How does a small helical protein grip a surface made largely of loops? This site, on a bacterial DUF3052 domain-containing protein, mixes exposed backbone, nonpolar side chains and acidic groups, beside a helix rich in alanine and serine. A binder has to cover the greasy parts while replacing the hydrogen bonds that polar groups lose when water is displaced.

The target sequence is: MTQTGYSGRPLSRKLGLKPGMTCWRAEMPEDIADLLNAQEPGQLVMASPTPMLDCAHVFVREKDVLSLHLADLRDLLAPDGMIWVSWPKKSSKMPTTVTEDVIRDICLPMGLVDVKVCAVDTVWSGLKLVIRKEKRAEQKEKLAVQASRSAGNQSGQSNGR

The starting binder, with 63 residues and three helices, is: FMDKMTKKEKIKFSKKEAERLLLRIILNPDVLEVVKKVYDEESFQIVLKKFNKGYKEYVKKLQ

Modelled complex:
């Protein structure tokens, strides 16, 4: 079943999914996952969040669950990576404590900003979050330090901490 | 379970994209296992060659 809206853009393109991206999904409905897997088969869908993550997509109904996801993902996201938050549309009548304003209230103090809205399907809205531009150099440095530890070059002494 | 493949892809990464992927593999080797599931054998060898070379250079720079 094709999901290429009138603009000729499949959902994967609307979400900015590209070949080679490391992706993690929380609670994504199976039909949406099947669609995205078919539309962008080159994405690297991980079983758990990984450092230098290109894309996370979390489906949430409760603001506390959202807050926990964003806290976990913030430190893993690639400097130019993205987090899509999906929550139920009002028209779906599905109960939720998540709104666009709630997403902003949680994400802005973490150094994330919303940059794009997208309908994922008839039930789910989507809001794209990215690291604020001015915080990306810091994120890059943090991940580079983590990479040197993973490569086994960790004997250096760290003082003053 | 959810990441079933129906068809393997051919890698067409630029040098910069390959270097970014190598960093992800260094940070979590499970990324490499997913690369093997998604991309064909010949294309996988290209990433492996760049991984080996880039990995040595990357580790050197961090020492």
């Amino acid at each position: 079943m094709t999901q290429t809206g009138y603009s000729g853009r499949p959902l994967s393109r609307k979400l900015g999914l590209k070949p080679g991206m490391t992706c993690w999904r929380a609670e994504m409905p199976e039909d949406i996952a099947d669609l995205l897997n078919a539309q962008e088969p080159g994405q690297l869908v991980m079983a758990s969040p990984t450092p230098m993550l290109d894309c996370a997509h979390v489906f949430v109904r409760e603001k506390d669950v959202l807050s926990l996801h964003l806290a976990d993902l913030r430190d893993l996201l690639a400097p130019d990576g993205m987090i899509w938050v999906s929550w139920p549309k009002k028209s779906s009548k599905m109960p939720t404590t998540v709104t666009e304003d709630v997403i902003r209230d949680i994400c802005l103090p973490m150094g994330l900003v919303d940059v794009k809205v997208c309908a994922v399907d008839t039930v789910w809205s989507g809001l794209k979050l990215v690291i604020r531009k001015e915080k990306r150099a810091e994120q890059k440095e943090k991940l580079a330090v983590q990479a040197s530890r993973s490569a086994g070059n960790q004997s250096g002494q760290s003082n003053g901490r | 379970f959810m990441d079933k493949m129906t068809k393997k892809e051919k890698i067409k990464f630029s040098k910069k994209e390959a270097e970014r992927l190598l960093l992800r593999i260094i940070l979590n080797p499970d990324v490499l296992e997913v690369v093997k599931k998604v991309y064909d054998e010949e294309s996988f060898q290209i990433v492996l060659k760049k991984f080996n070379k880039g990995y040595k250079e990357y580790v050197k720079k961090l020492q």

The binder's first helix reaches target M52 and D54, its second lies against target L44 and M46, and its third meets the target helix around A147 and A151. All structures and changes in binding described here come from computation, and none has been checked by experiment. Each candidate is made from the working design, the best so far, and compared with it.

The first candidate, R24->N, is predicted to bind worse. In the binder's first helix, R24 forms a salt bridge with target D54 and a hydrogen bond to the backbone of target M52. Asparagine still rests against target T22 and M52 but makes neither polar link, probably because it is short and uncharged.

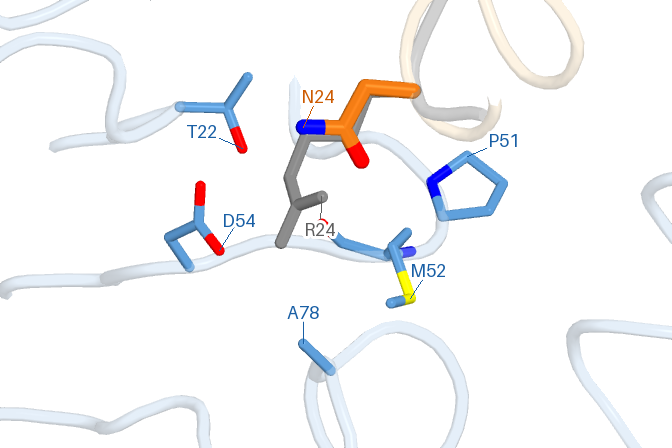
R24->N, with the old side chain gray, the new one orange, and target residues including T22, M52 and D54 blue. Each close-up shows one of several predicted models, with close polar atoms joined by dashes; the text goes by what most predictions agree on, which may be fewer bonds.

R20->Y, a turn earlier in that helix, gives a large predicted loss. Binder R20 pairs with target D54 and D80, whose charge tyrosine cannot balance. The model cannot place this candidate reliably, so the lost pairing is only a likely cause.

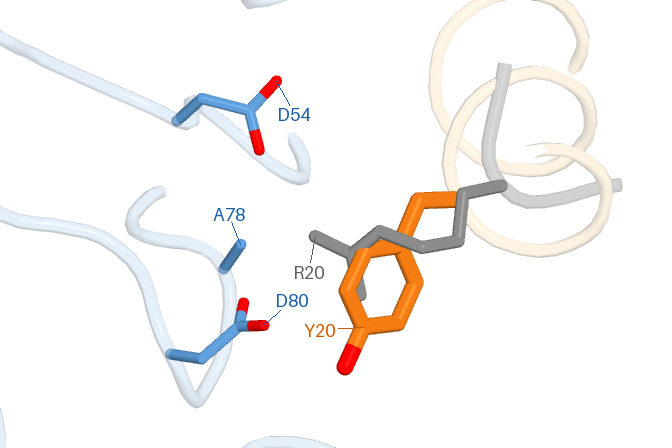
R20->Y laid onto the earlier design's pose, near target D54, A78 and D80.

E17->Q is predicted to be helpful. The glutamate, also in the first helix, has no lasting target contact, whereas glutamine hydrogen-bonds to the backbone of target P19. An amide can donate to a backbone carbonyl and a carboxylate cannot, which may explain the gain. Elsewhere, binder N28 and Y58 gain hydrogen bonds to target T50 and S148 respectively, while some packing is lost, including binder E9 against target P41. This becomes the working design.

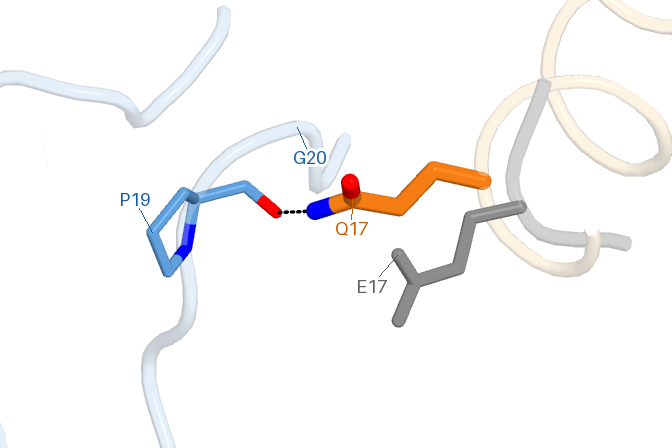
E17->Q beside target P19 and G20.

With K15->R, the design is less likely to bind, by the model. Neither side chain engages the target from this first-helix position. Some packing even appears elsewhere, such as binder I11 against target P19, so the contacts do not explain the loss.

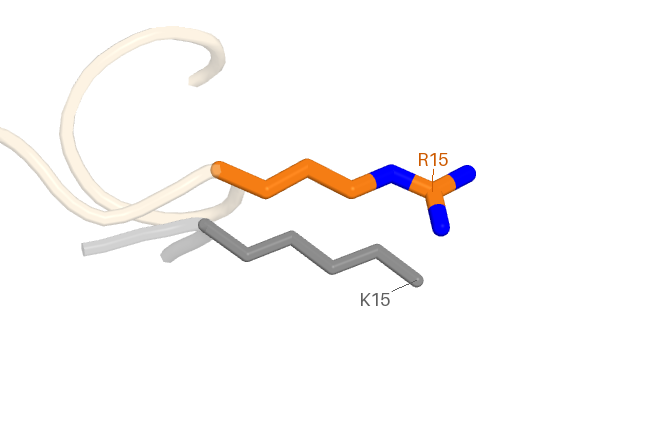
K15->R, with no target residue close enough to draw.

V34->Q leaves predicted binding about the same. In the second helix, glutamine keeps valine's contacts with target L44 and M46, and also touches target V45 and hydrogen-bonds to its backbone. The new bond may only repay the cost of stripping water from the amide. The working design keeps valine.

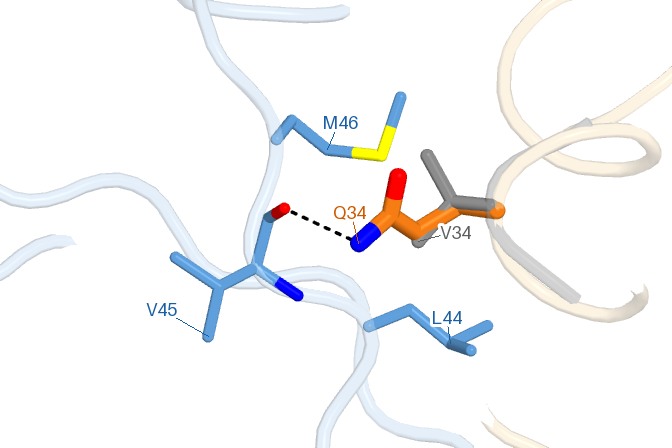
V34->Q against target L44, V45 and M46.

R20->K/R24->Y/V34->F/V35->Q is predicted to bind far worse, and no dependable complex emerges. It replaces both arginines that pair with target D54 and two valines that cover target L44. Lysine preserves a positive charge, but with so much altered at once, the blame cannot be divided.

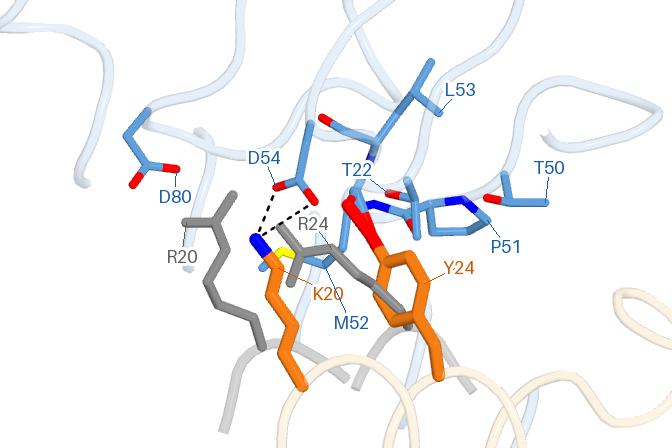
R24->Y and R20->K, with target residues including M52, D54 and D80.

F51->Y, in the third helix, is predicted to be harmless but no real help. Neither ring holds a contact with the target, so the added hydroxyl has no evident partner there. Binder E9 regains its contact with target P41, and the working design stays as it is.

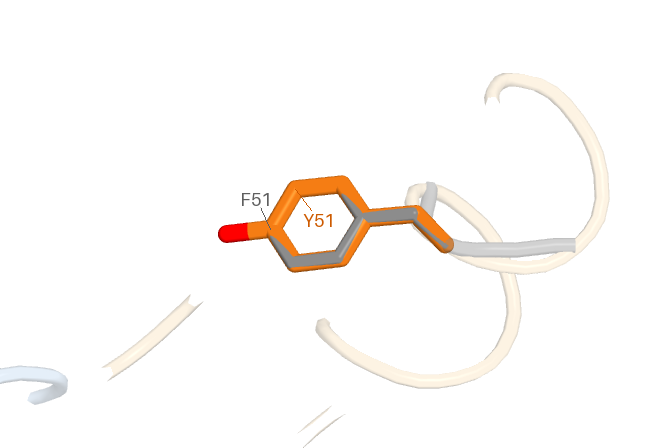
F51->Y, with no target residue near enough to show.

I26->H brings a predicted loss. From the first helix, isoleucine sits against target A147 and A151. Histidine keeps both contacts and adds a hydrogen bond to the A147 backbone, but binder L27 comes away from target M52, and binder L62 from target S148. A flat, polar ring may fit these alanines poorly enough to disturb the surrounding packing.

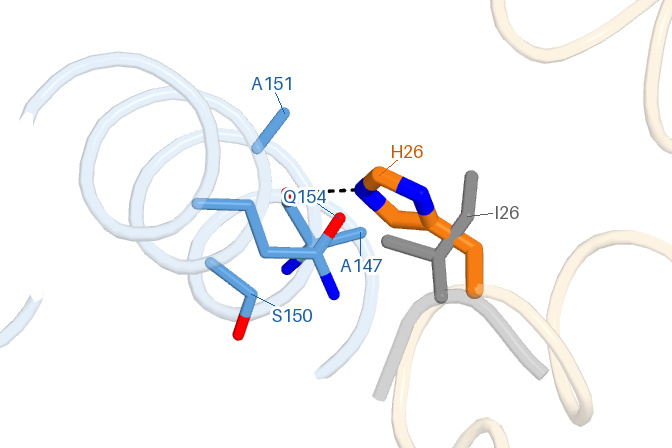
I26->H facing target A147, S150, A151 and Q154.

R24->Y alone makes the design far less likely to bind, by the model. Arginine offers target M52 both packing and a backbone hydrogen bond, and offers target D54 a charge. A rigid, neutral ring probably cannot do all this, although the modelled placement is too uncertain to show what it does instead.

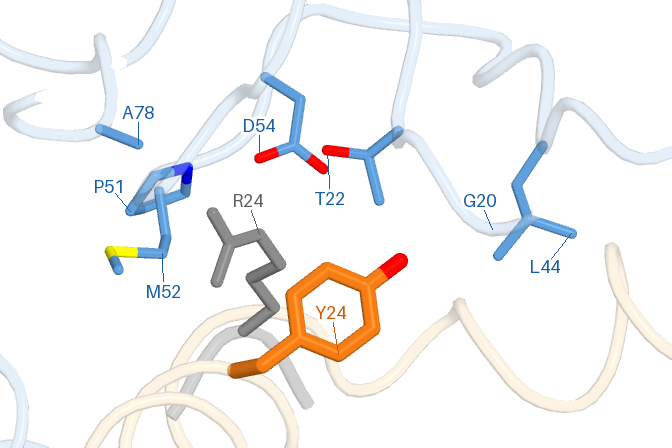
R24->Y, with target residues including T22, M52 and D54.

R20->Y, now in the design carrying Q17, again produces a large predicted loss. This time the contacts can be read: tyrosine leans on target M52, the salt bridge from this position to target D54 is gone, and binder L27 loses its own contact with M52. Aromatic packing appears to be a poor exchange for the charge pair.

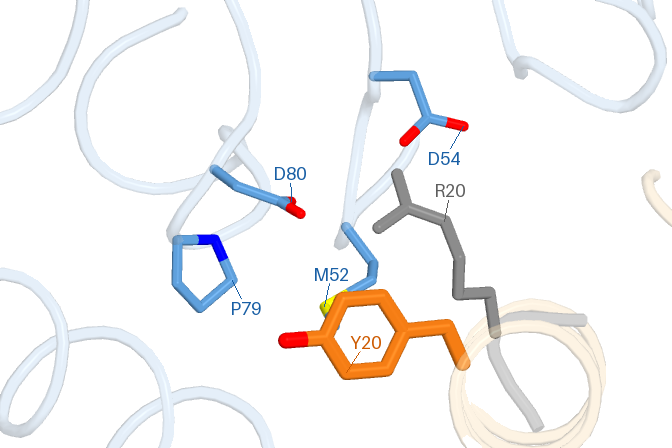
R20->Y near target M52, D54, P79 and D80.

E9->H/R24->M/I26->N/Y55->L is predicted to be very harmful. Binder H9 picks up target P41, and binder M24 touches target T22 and M52 without arginine's polar links. Binder N26 trades packing against target A147 for a hydrogen bond to its backbone. In the third helix, L55 loses tyrosine's hold on target A151, and Y58 also gives up contacts. The damage may be spread over both the acidic patch and the target helix.

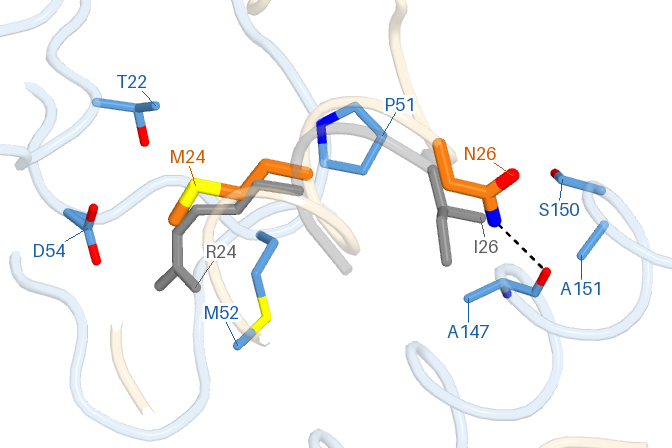
R24->M and I26->N, with target residues including M52, D54, A147 and A151.

The candidate I26->M is predicted to bind worse. Methionine only grazes target A147, S150 and A151, and binder L27 again parts from target M52. Since methionine is also nonpolar, this suggests that isoleucine's compact, branched shape matters.

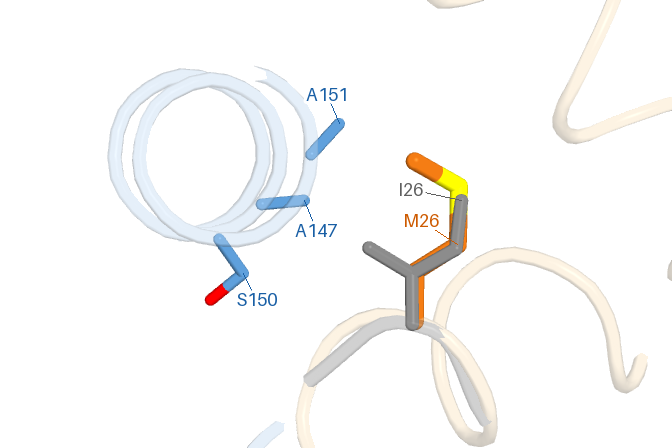
I26->M beside target A147, S150 and A151.

F1->M/T6->S/D30->E/V34->E has essentially no effect on predicted binding. Binder M1 loses phenylalanine's faint touch on the target, position 6 stays out of contact, and position 30 still just brushes target M46. Binder E34 lies against target L44 and M46 as valine does, perhaps using its methylene groups while the charge stays in water. These substitutions are not kept.

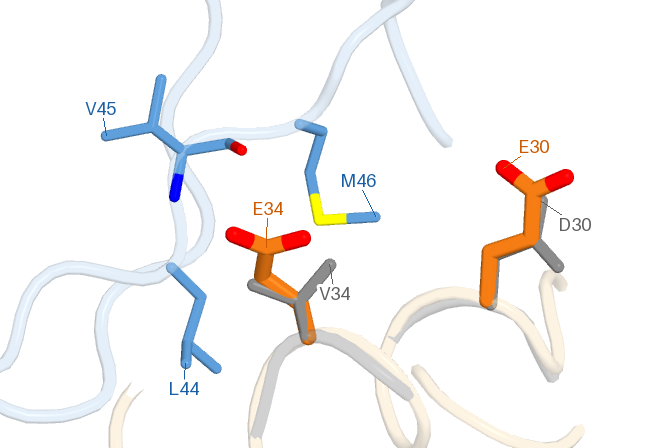
V34->E and D30->E near target L44, V45 and M46.

K15->R/E19->K/V34->Q/F51->Y yields a predicted gain. Binder Q34 again adds a hydrogen bond to the backbone of target V45, while positions 15, 19 and 51 have no persistent target contact before or after. Binder F1 settles against target P19 and G42, and binder Y39 loses its packing with G42. Singly, R15 is predicted to be harmful and Q34 and Y51 neutral. E19->K is never tested alone, so the gain could reflect its charge reversal or the combination. All four substitutions enter the working design.

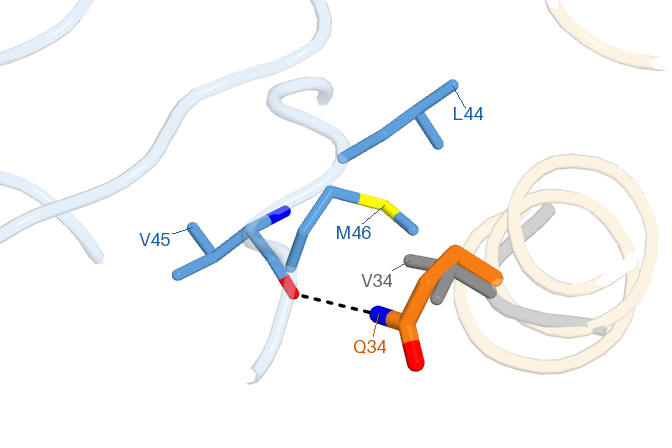
V34->Q alongside target L44, V45 and M46.

F1->L/R24->Y/D30->I/Y51->L is far less likely to bind, by the model, which finds no trustworthy arrangement for it. The candidate removes the ring that meets target P19, P41 and G42, as well as an arginine that links target M52 and D54. Given its effect alone, R24->Y could be enough, though the other substitutions may contribute.

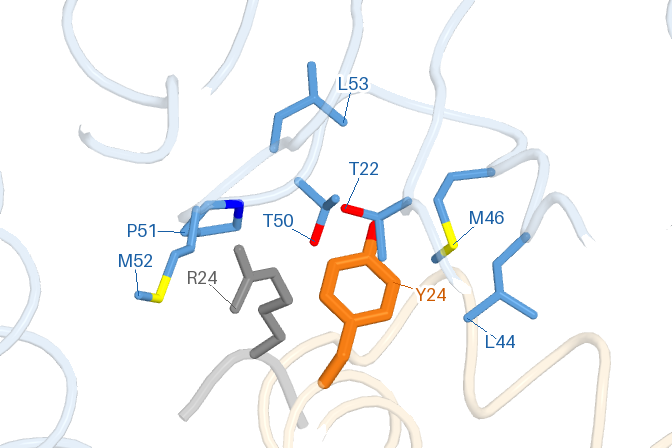
R24->Y laid onto the earlier design's pose, with target residues including T22, P51 and M52.

For R20->F/R24->P/Y58->A/V59->A, the predicted loss is large, and the binder's position cannot be settled. Both arginine partners of target D54 disappear, and proline probably strains the first helix. Alanine also removes the ring of binder Y58, which spans target A147, S148 and A151, while binder V59 has only glancing contacts to lose. These effects cannot be separated.

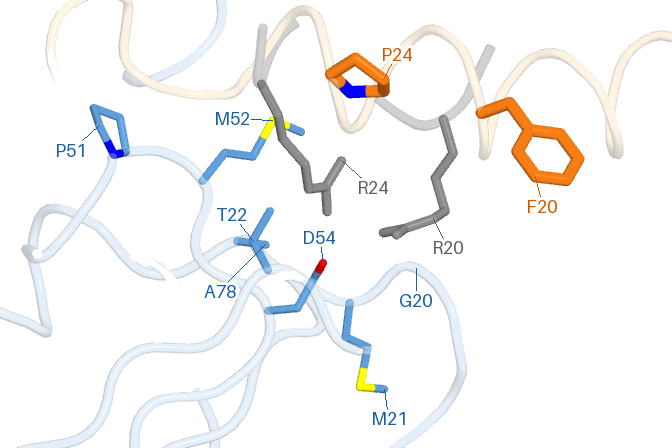
R24->P and R20->F laid onto the earlier design's pose, with target residues including G20, M52 and D54.

The best design overall carries K15->R/E17->Q/E19->K/V34->Q/F51->Y and is predicted to bind far better than the start, in a confidently modelled complex.

Its sequence is: FMDKMTKKEKIKFSRKQAKRLLLRIILNPDVLEQVKKVYDEESFQIVLKKYNKGYKEYVKKLQ

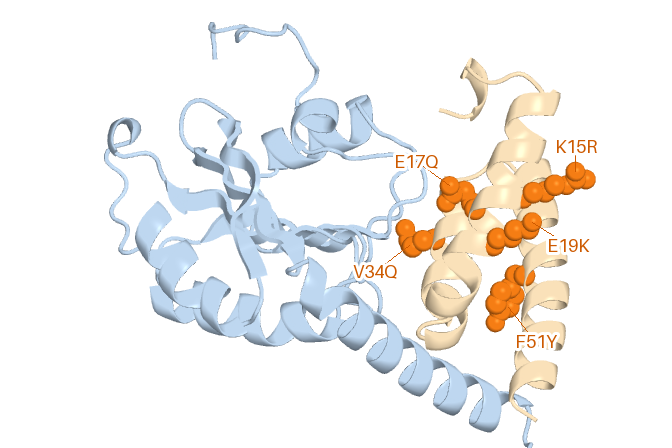
The whole final complex, with the target pale blue, the binder pale orange and the side chains that differ from the start as orange spheres.

Most clearly, the predictions favor arginine at binder positions 20 and 24, where each pairs with target D54 and hydrogen-bonds to the target backbone, at G20 and M52 respectively. They favor branched, nonpolar isoleucine at 26 against target A147 and A151. They also prefer glutamine to glutamate at 17, although its bond to target P19 is not a steady feature of the final complex. Position 34 is tolerant, accepting valine, glutamine or, in one combination, glutamate over target L44 and M46.

The rest of the modelled interface is largely nonpolar or aromatic, though not probed one position at a time. Binder F1 and F13 meet target P19, binder L23 and L27 cover target M52, and binder L21, V31, V35 and V38 surround target L44 and M46. Binder Y55, Y58 and L62 lie along the target helix, and binder N28 adds a hydrogen bond to target T50. The predictions argue against neutral replacements for either arginine, especially tyrosine, against histidine or methionine at 26, and against gaining a hydrogen bond at the expense of close packing.